Shaping a minibinder against an ESAT-6-like protein

The starting design is an 85-residue minibinder whose two helices, joined by a loop, lie along a largely helical ESAT-6-like protein.

Target sequence: MSGDGHIQVTFGAVNEAAMDTDSIAAQIAQQLSDLKAYLAPLVASWSGEASSDFQALQAKWDASANDLNQVLRQISQSLRTAGDNYLNTERSNKQIWG

Starting binder sequence: MKKKKEEVERIFEELLERIEKFAKKLSRLLGPLIYVPDNHHDDDDDDDDEDKRIIEDARQFVKKFEKIYEILEEFKELVIEKEEE

Predicted starting complex, target first:
């Protein structure tokens, strides 16, 4: 496996992936908020059981969306850590100078 | 009301498309690491602890994505059902 092109992972590529992960986490949160706002007028016309069912699903949604966002933030942090290790490795190589 | 149903379906699909785009981008970045999870038979890969963390995070992402997908499907079905009755 390690002979086949995965050596193209560089500090720039890993750092860009971390920034993209942060951006996607924010976009997902925004899209979920937009969906809730879009549905609000529709749901306002519902009553009784339909309104209660929707609110229960909304609570499940909020919890799962938060979990997903937290996992994305963990991925972003892990990518930033990997990027820092690549940078430190390059600095160590240059510091062999002396 | 049918227009509202179609708009909800479109927004749902757009959200899933964005999440799928991210999953593909992450898979491309992590593919070499994810594809070799079973070849760790020796104990000399302490250097790979960060790779294991990223792989585990990616698997958690897939699990959480599947969960939110299920919830969004329930939303879609609820909206469709109530708009028909």
């Amino acid at each position: 496996m390690s002979g086949d092109g995965h050596i193209q992972v560089t500090f720039g590529a890993v750092n860009e992936a971390a920034m993209d992960t942060d951006s996607i986490a924010a976009q997902i949160a925004q899209q979920l908020s937009d969906l809730k706002a879009y549905l609000a007028p529709l749901v306002a016309s519902w009553s009784g059981e339909a309104s209660s069912d929707f609110q229960a699903l909304q609570a499940k949604w909020d919890a799962s969306a938060n979990d997903l966002n937290q996992v994305l933030r963990q991925i972003s942090q892990s990518l930033r850590t990997a990027g820092d290790n690549y940078l430190n490795t390059e600095r160590s190589n240059k510091q062999i100078w002396g | 009301m049918k227009k509202k149903k179609e708009e909800v379906e479109r927004i749902f699909e757009e959200l899933l498309e964005r999440i799928e785009k991210f999953a593909k981008k992450l898979s491309r970045l992590l593919g070499p690491l994810i594809y070799v999870p079973d070849n760790h038979h020796d104990d000399d890969d302490d250097d790979d602890d960060e790779d294991k963390r990223i792989i585990e995070d990616a698997r958690q992402f897939v699990k959480k994505f599947e969960k939110i997908y299920e919830i969004l499907e329930e939303f879609k079905e609820l909206v469709i059902e109530k708009e028909e009755e």

The binder's first helix runs from target L42 and Y38 past Q31 to A17. Its second follows target S78, I75, V71 and L68 toward W61, L57 and W46, with a salt bridge from binder K64 to target D67. All structures and binding effects here are computed, and only experiments could confirm them. Each variant is made from and compared with the template, the best design so far.

Problem. Binder V36, in the loop, has no steady target contact, while I71, in the second helix, rests on target K60 and W61. What does V36Y+I71Y do?

Solution. Predicted affinity is essentially unchanged. Y71 also reaches target S64, but Y36 finds no partner, and the extra bulk brings no evident benefit.

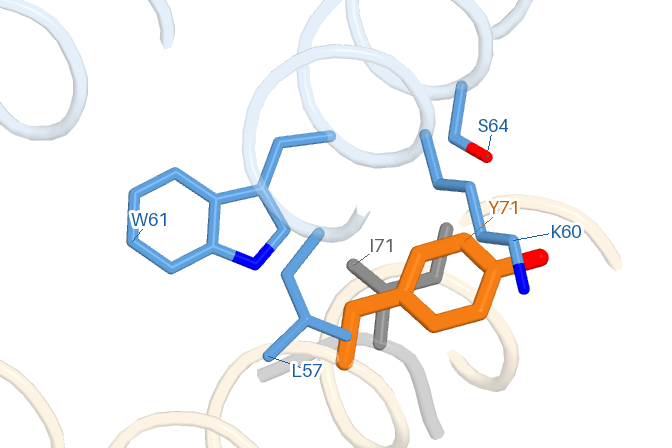
I71Y beside target L57, K60, W61 and S64, with the old side chain gray, the new one orange and target residues blue. In every panel, a dashed line is a polar contact in that particular model; the text counts only contacts that most of the models share.

Problem. In the second helix, binder K67 grazes target S64 and E74 lies against target L57. How does K67P+E74T fare?

Solution. The calculation disfavors it and cannot place the binder reliably. Proline disrupts helical hydrogen bonding, making it the likelier culprit, though threonine may contribute.

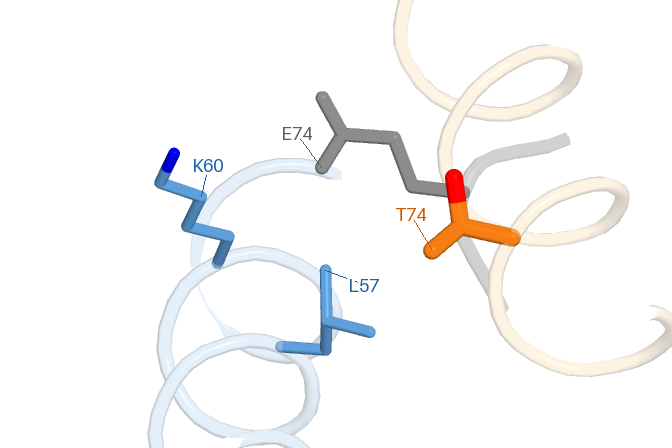
E74T near target L57 and K60.

Problem. Binder L72 touches target W61, and F75 spreads across target F54, L57, Q58 and W61. What follows from L72Q+F75D?

Solution. Predicted affinity decreases, and no dependable binding arrangement emerges. This patch is mostly hydrophobic, so burying an amide and a charge there is probably costly.

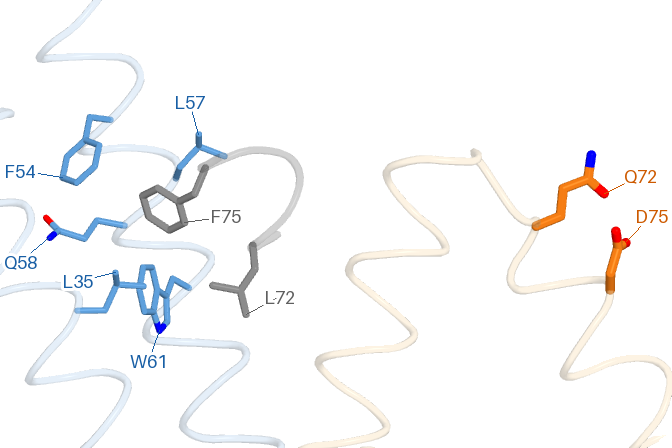
L72Q+F75D overlaid on the template's pose, near target L35, F54, L57, Q58 and W61.

Problem. Binder E7, in the first helix, contacts and hydrogen-bonds to target Y38; A58, in the second, brushes target I75. What about E7G+A58G?

Solution. The modelled interface is about as good as before. G7 hardly reaches target Y38 and G58 has no steady contact, suggesting that the hydrogen bond is dispensable.

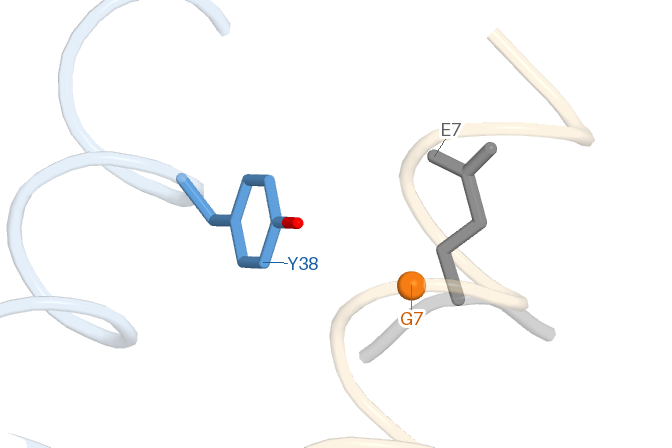
E7G beside target Y38.

Problem. Binder Q60 leans on target V71, and F75 covers the patch around target L57 and W61. What happens with Q60A+F75V?

Solution. Predicted affinity increases, and this variant becomes the template. A60 keeps its contact, V75 retains only target L57 and W61, and binder I68 now meets target W61. Smaller hydrophobic side chains may let the helix settle better, but neither mutation can be credited alone.

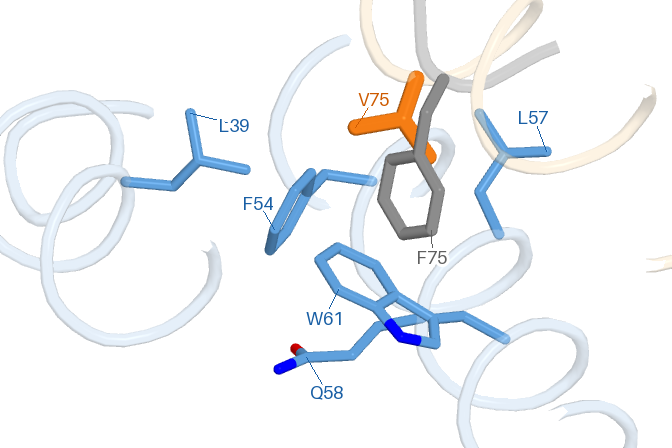
F75V among target L39, F54, L57, Q58 and W61.

Problem. Binder I71 sits on target K60 and W61, while E83, near the chain's end, skims target L42 and W46. Does I71V+E83Q matter?

Solution. The calculation shows no real preference. V71 keeps both partners and Q83 skims target L42. With tyrosine also tolerated, position 71 seems flexible about size.

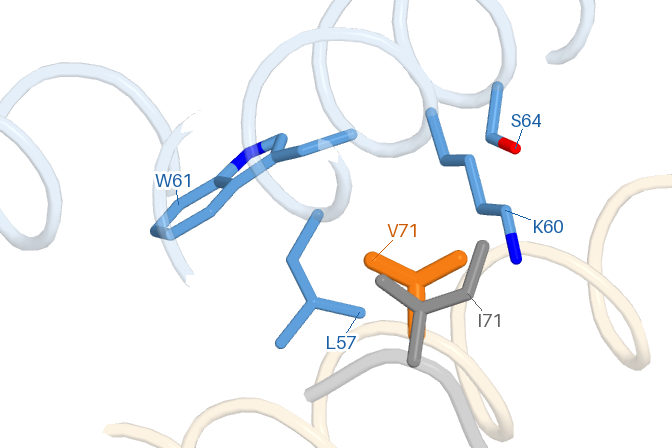
I71V near target L57, K60, W61 and S64.

Problem. Binder E74 touches target L57, and L78 nestles among target W46, D53, F54 and L57. What is the effect of E74N+L78S?

Solution. It is predicted to weaken binding. N74 keeps its contact, but S78 only grazes target W46 and L57. Losing leucine's hydrophobic surface is the likely cause.

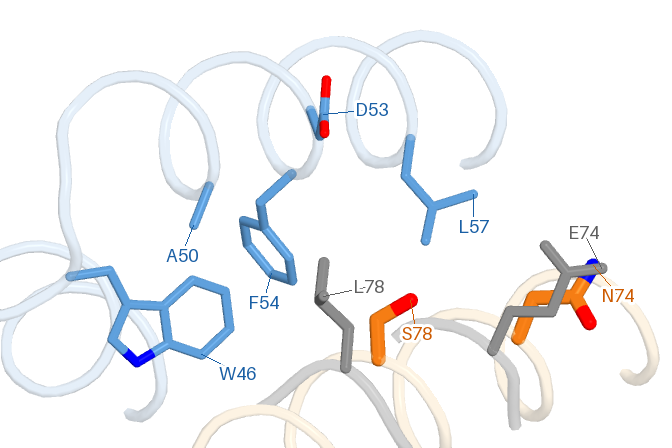
E74N+L78S with target W46, A50, D53, F54 and L57.

Problem. Binder D57 lies against target I75, and binder V75 against target L57 and W61. How does D57Y+V75I compare?

Solution. Predicted affinity stays about level. Y57 adds target Q74 and I75 adds target F54, while binder I68 loses target W61. Reaching more residues need not mean fitting better.

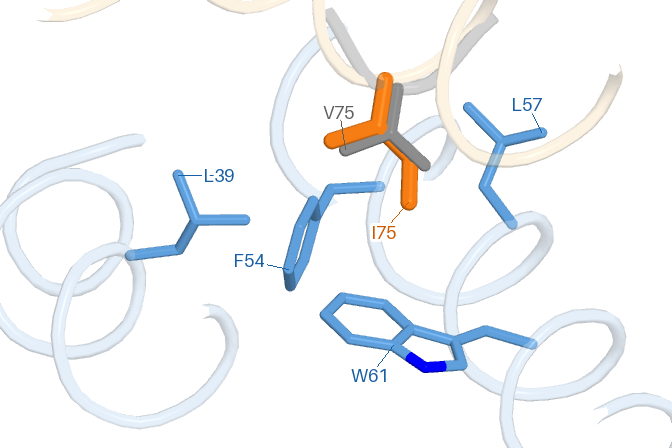
V75I among target L39, F54, L57 and W61.

Problem. Binder F61, midway along the second helix, presses on target L68, L72 and I75. What does F61A do?

Solution. The modelled interface improves, making this the new template. A61 touches that surface only lightly, but binder F65, one turn along, now engages target I28 and L68. The ring at 61 may have kept its neighbor from seating.

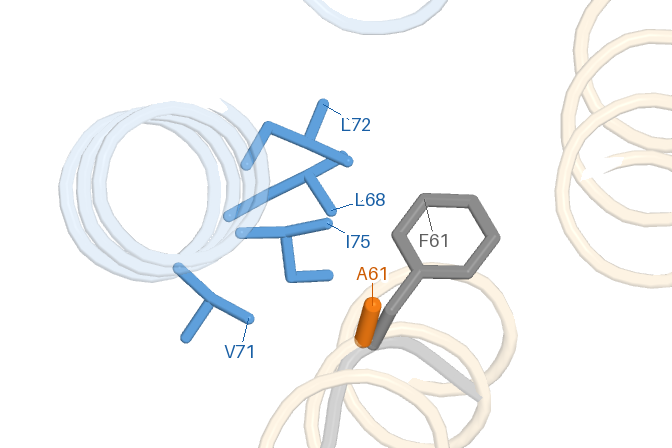
F61A facing target L68, V71, L72 and I75.

Problem. Binder H40 sits in the loop without a lasting target contact. Does H40R change anything?

Solution. Predicted binding is much the same. Arginine finds no partner either, probably because it lies too far from the target.

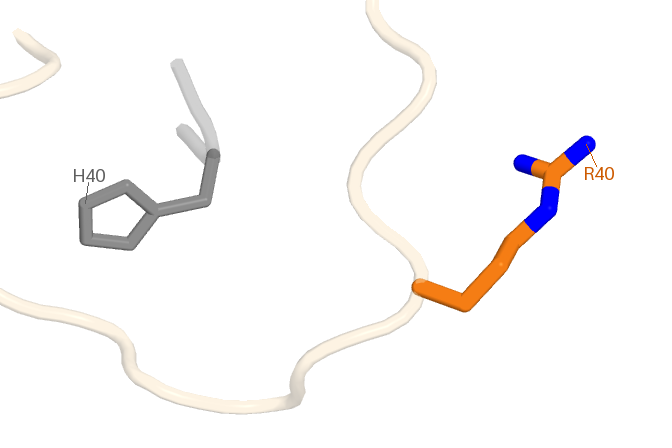
H40R, with the old binder overlaid on the new pose and no target residue close enough to draw.

Problem. Binder V8, in the first helix, rests on target Y38, and E83 brushes target L42. What comes of V8M+E83I?

Solution. Predicted affinity is lower. M8 adds target L39 and I83 settles against target L42, but binder K4 and E7 lose their packing on target L42 and Y38. Added bulk may displace the start of the first helix.

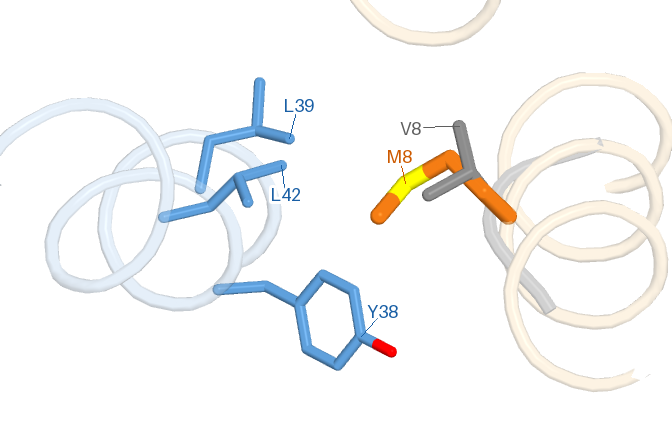
V8M beside target Y38, L39 and L42.

Problem. Binder E74 lies against target L57. What if its charge is reversed by E74K?

Solution. The calculation rates the two about equally. K74 keeps the contact, which probably depends on the side chain's carbon stem more than its charge.

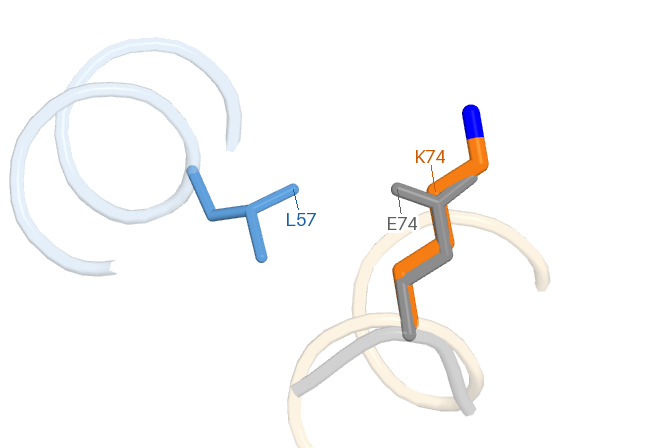
E74K beside target L57.

Problem. Binder V8 contacts target Y38, while E83 just reaches target L42. How does V8L+E83K turn out?

Solution. The modelled interface deteriorates. L8 adds target L42, K83 has no steady partner, and binder E7 loses its packing on target Y38. Both variants enlarging position 8 suggest crowding, although both also change position 83.

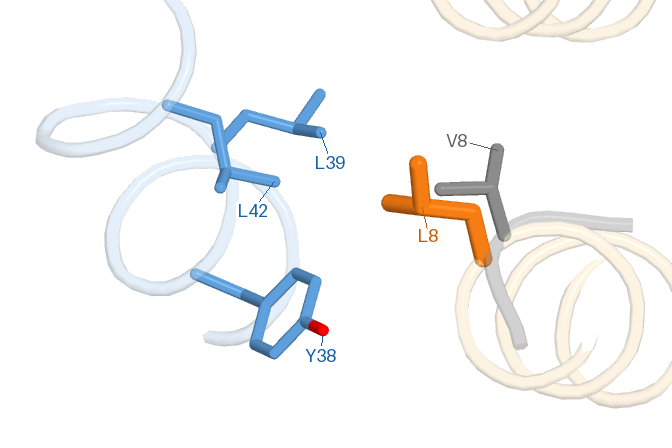
V8L beside target Y38, L39 and L42.

Problem. Binder D57 touches target I75, and binder I68 touches target W61 and S64. What does D57L+I68L bring?

Solution. It is predicted to strengthen binding and becomes the template. Binder L57 lies on target Q74 and I75, while binder L68 meets target L32 and makes a backbone hydrogen bond with target S64. Leucine plausibly suits both hydrophobic surroundings and favors a helix, though the two contributions cannot be separated.

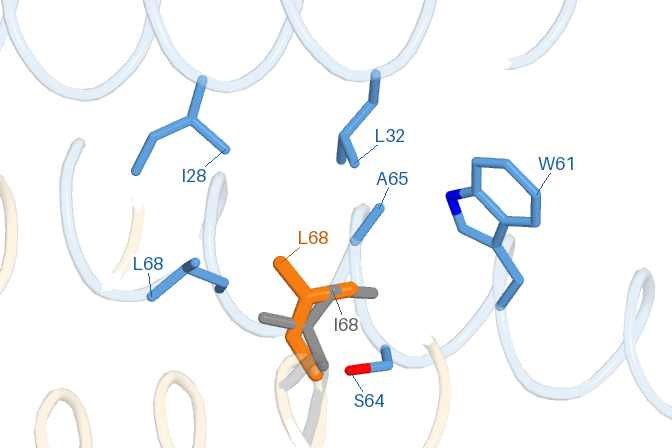
I68L among target I28, L32, W61, S64, A65 and L68.

Problem. Binder I11, in the first helix, rests on target Y38, and H40 has no steady partner. What about I11V+H40R?

Solution. Predicted affinity holds roughly steady. V11 still reaches target Y38 and R40 remains unengaged, so the missing methyl group seems unimportant.

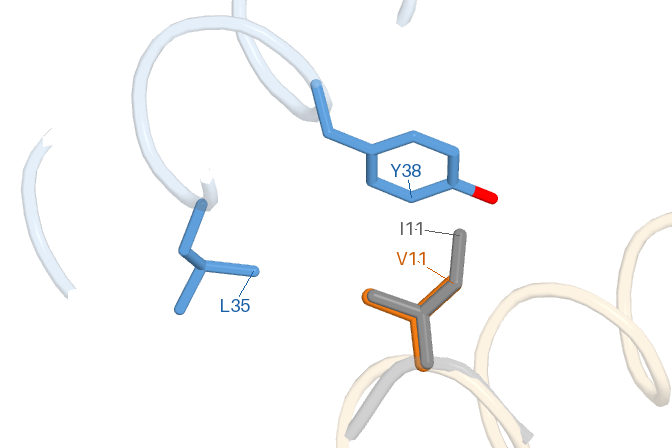
I11V near target L35 and Y38.

Problem. Binder F22, in the first helix, covers target I24, Q27 and I28; binder L68 contacts target L32 and S64. What results from F22N+L68Y?

Solution. This pair is disfavored by the calculation. N22 retains only target I24. Y68 reaches widely and hydrogen-bonds to target W61, but binder L72 loses target L32. Lost hydrophobic cover at 22, crowding at 68, or both could be responsible.

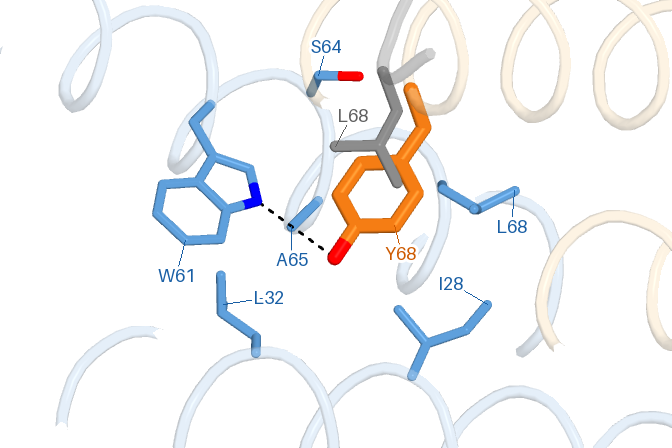
L68Y among target I28, L32, W61, S64, A65 and L68.

Problem. Binder F22 spans target I24, Q27 and I28, and K25 touches target I24. How does F22Y+K25M fare?

Solution. The modelled interface is neither clearly better nor worse. Y22 keeps the ring's contacts and adds a hydrogen bond to target Q27, while M25 stays on target I24. That bond may merely replace one with water.

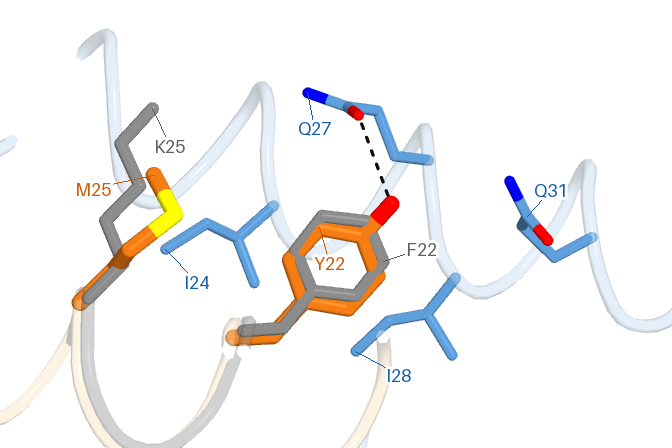
F22Y+K25M near target I24, Q27, I28 and Q31.

Problem. Binder L33, ending the first helix, lies on target V14, and binder L72 bridges target L32 and W61. What does L33I+L72V do?

Solution. Predicted affinity decreases. I33 leaves target V14 and only grazes target L79, V72 loses target L32, and binder L15 loses target L35. The replacements, both branched near the backbone, probably lack leucine's reach.

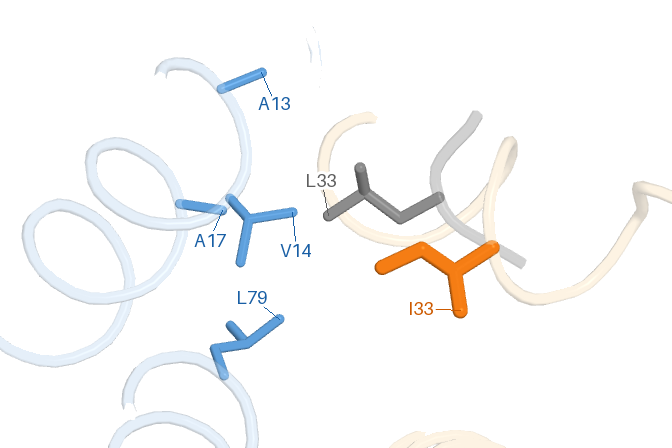
L33I near target A13, V14, A17 and L79.

The best design overall carries D57L+Q60A+F61A+I68L+F75V. Its predicted affinity is far higher than the starting design's, and its interface is modelled with confidence.

Final binder sequence: MKKKKEEVERIFEELLERIEKFAKKLSRLLGPLIYVPDNHHDDDDDDDDEDKRIIELARAAVKKFEKLYEILEEVKELVIEKEEE

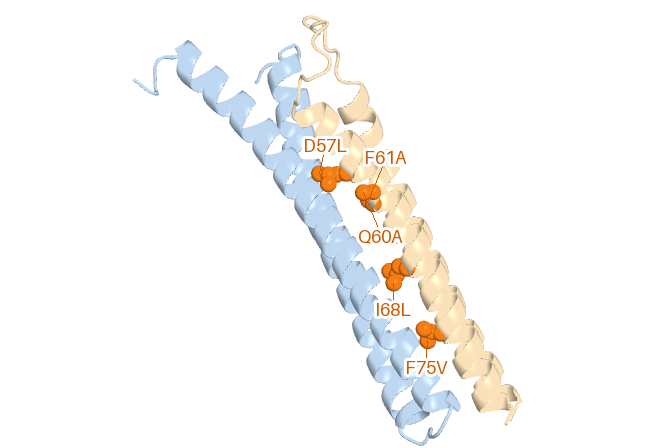
The final complex, with the target pale blue, the binder pale orange and the side chains that differ from the start as orange spheres.

For this target, the predictions favor a long hydrophobic interface with carefully sized side chains. On the binder's second helix, they favor leucine at 57 against target I75, and alanine at 60 and 61, leaving binder F65 to meet target I28 and L68. Leucines at binder 68 and 72 cover target L32, valine or isoleucine at 75 suits target L57 and W61, and leucine at 78 fills the patch by target W46 and F54. Binder K64 retains its salt bridge to target D67.

On the first helix, the predictions favor keeping valine at 8 by target Y38, an aromatic ring at 22 over target I24 and I28, and leucine at 33 on target V14. Binder positions 71 and 74, and loop positions 36 and 40, allow some freedom. Judging from paired mutations, the changes to avoid are proline within the second helix, polar replacements at 22, 72, 75 or 78, and extra bulk at 8 or 68.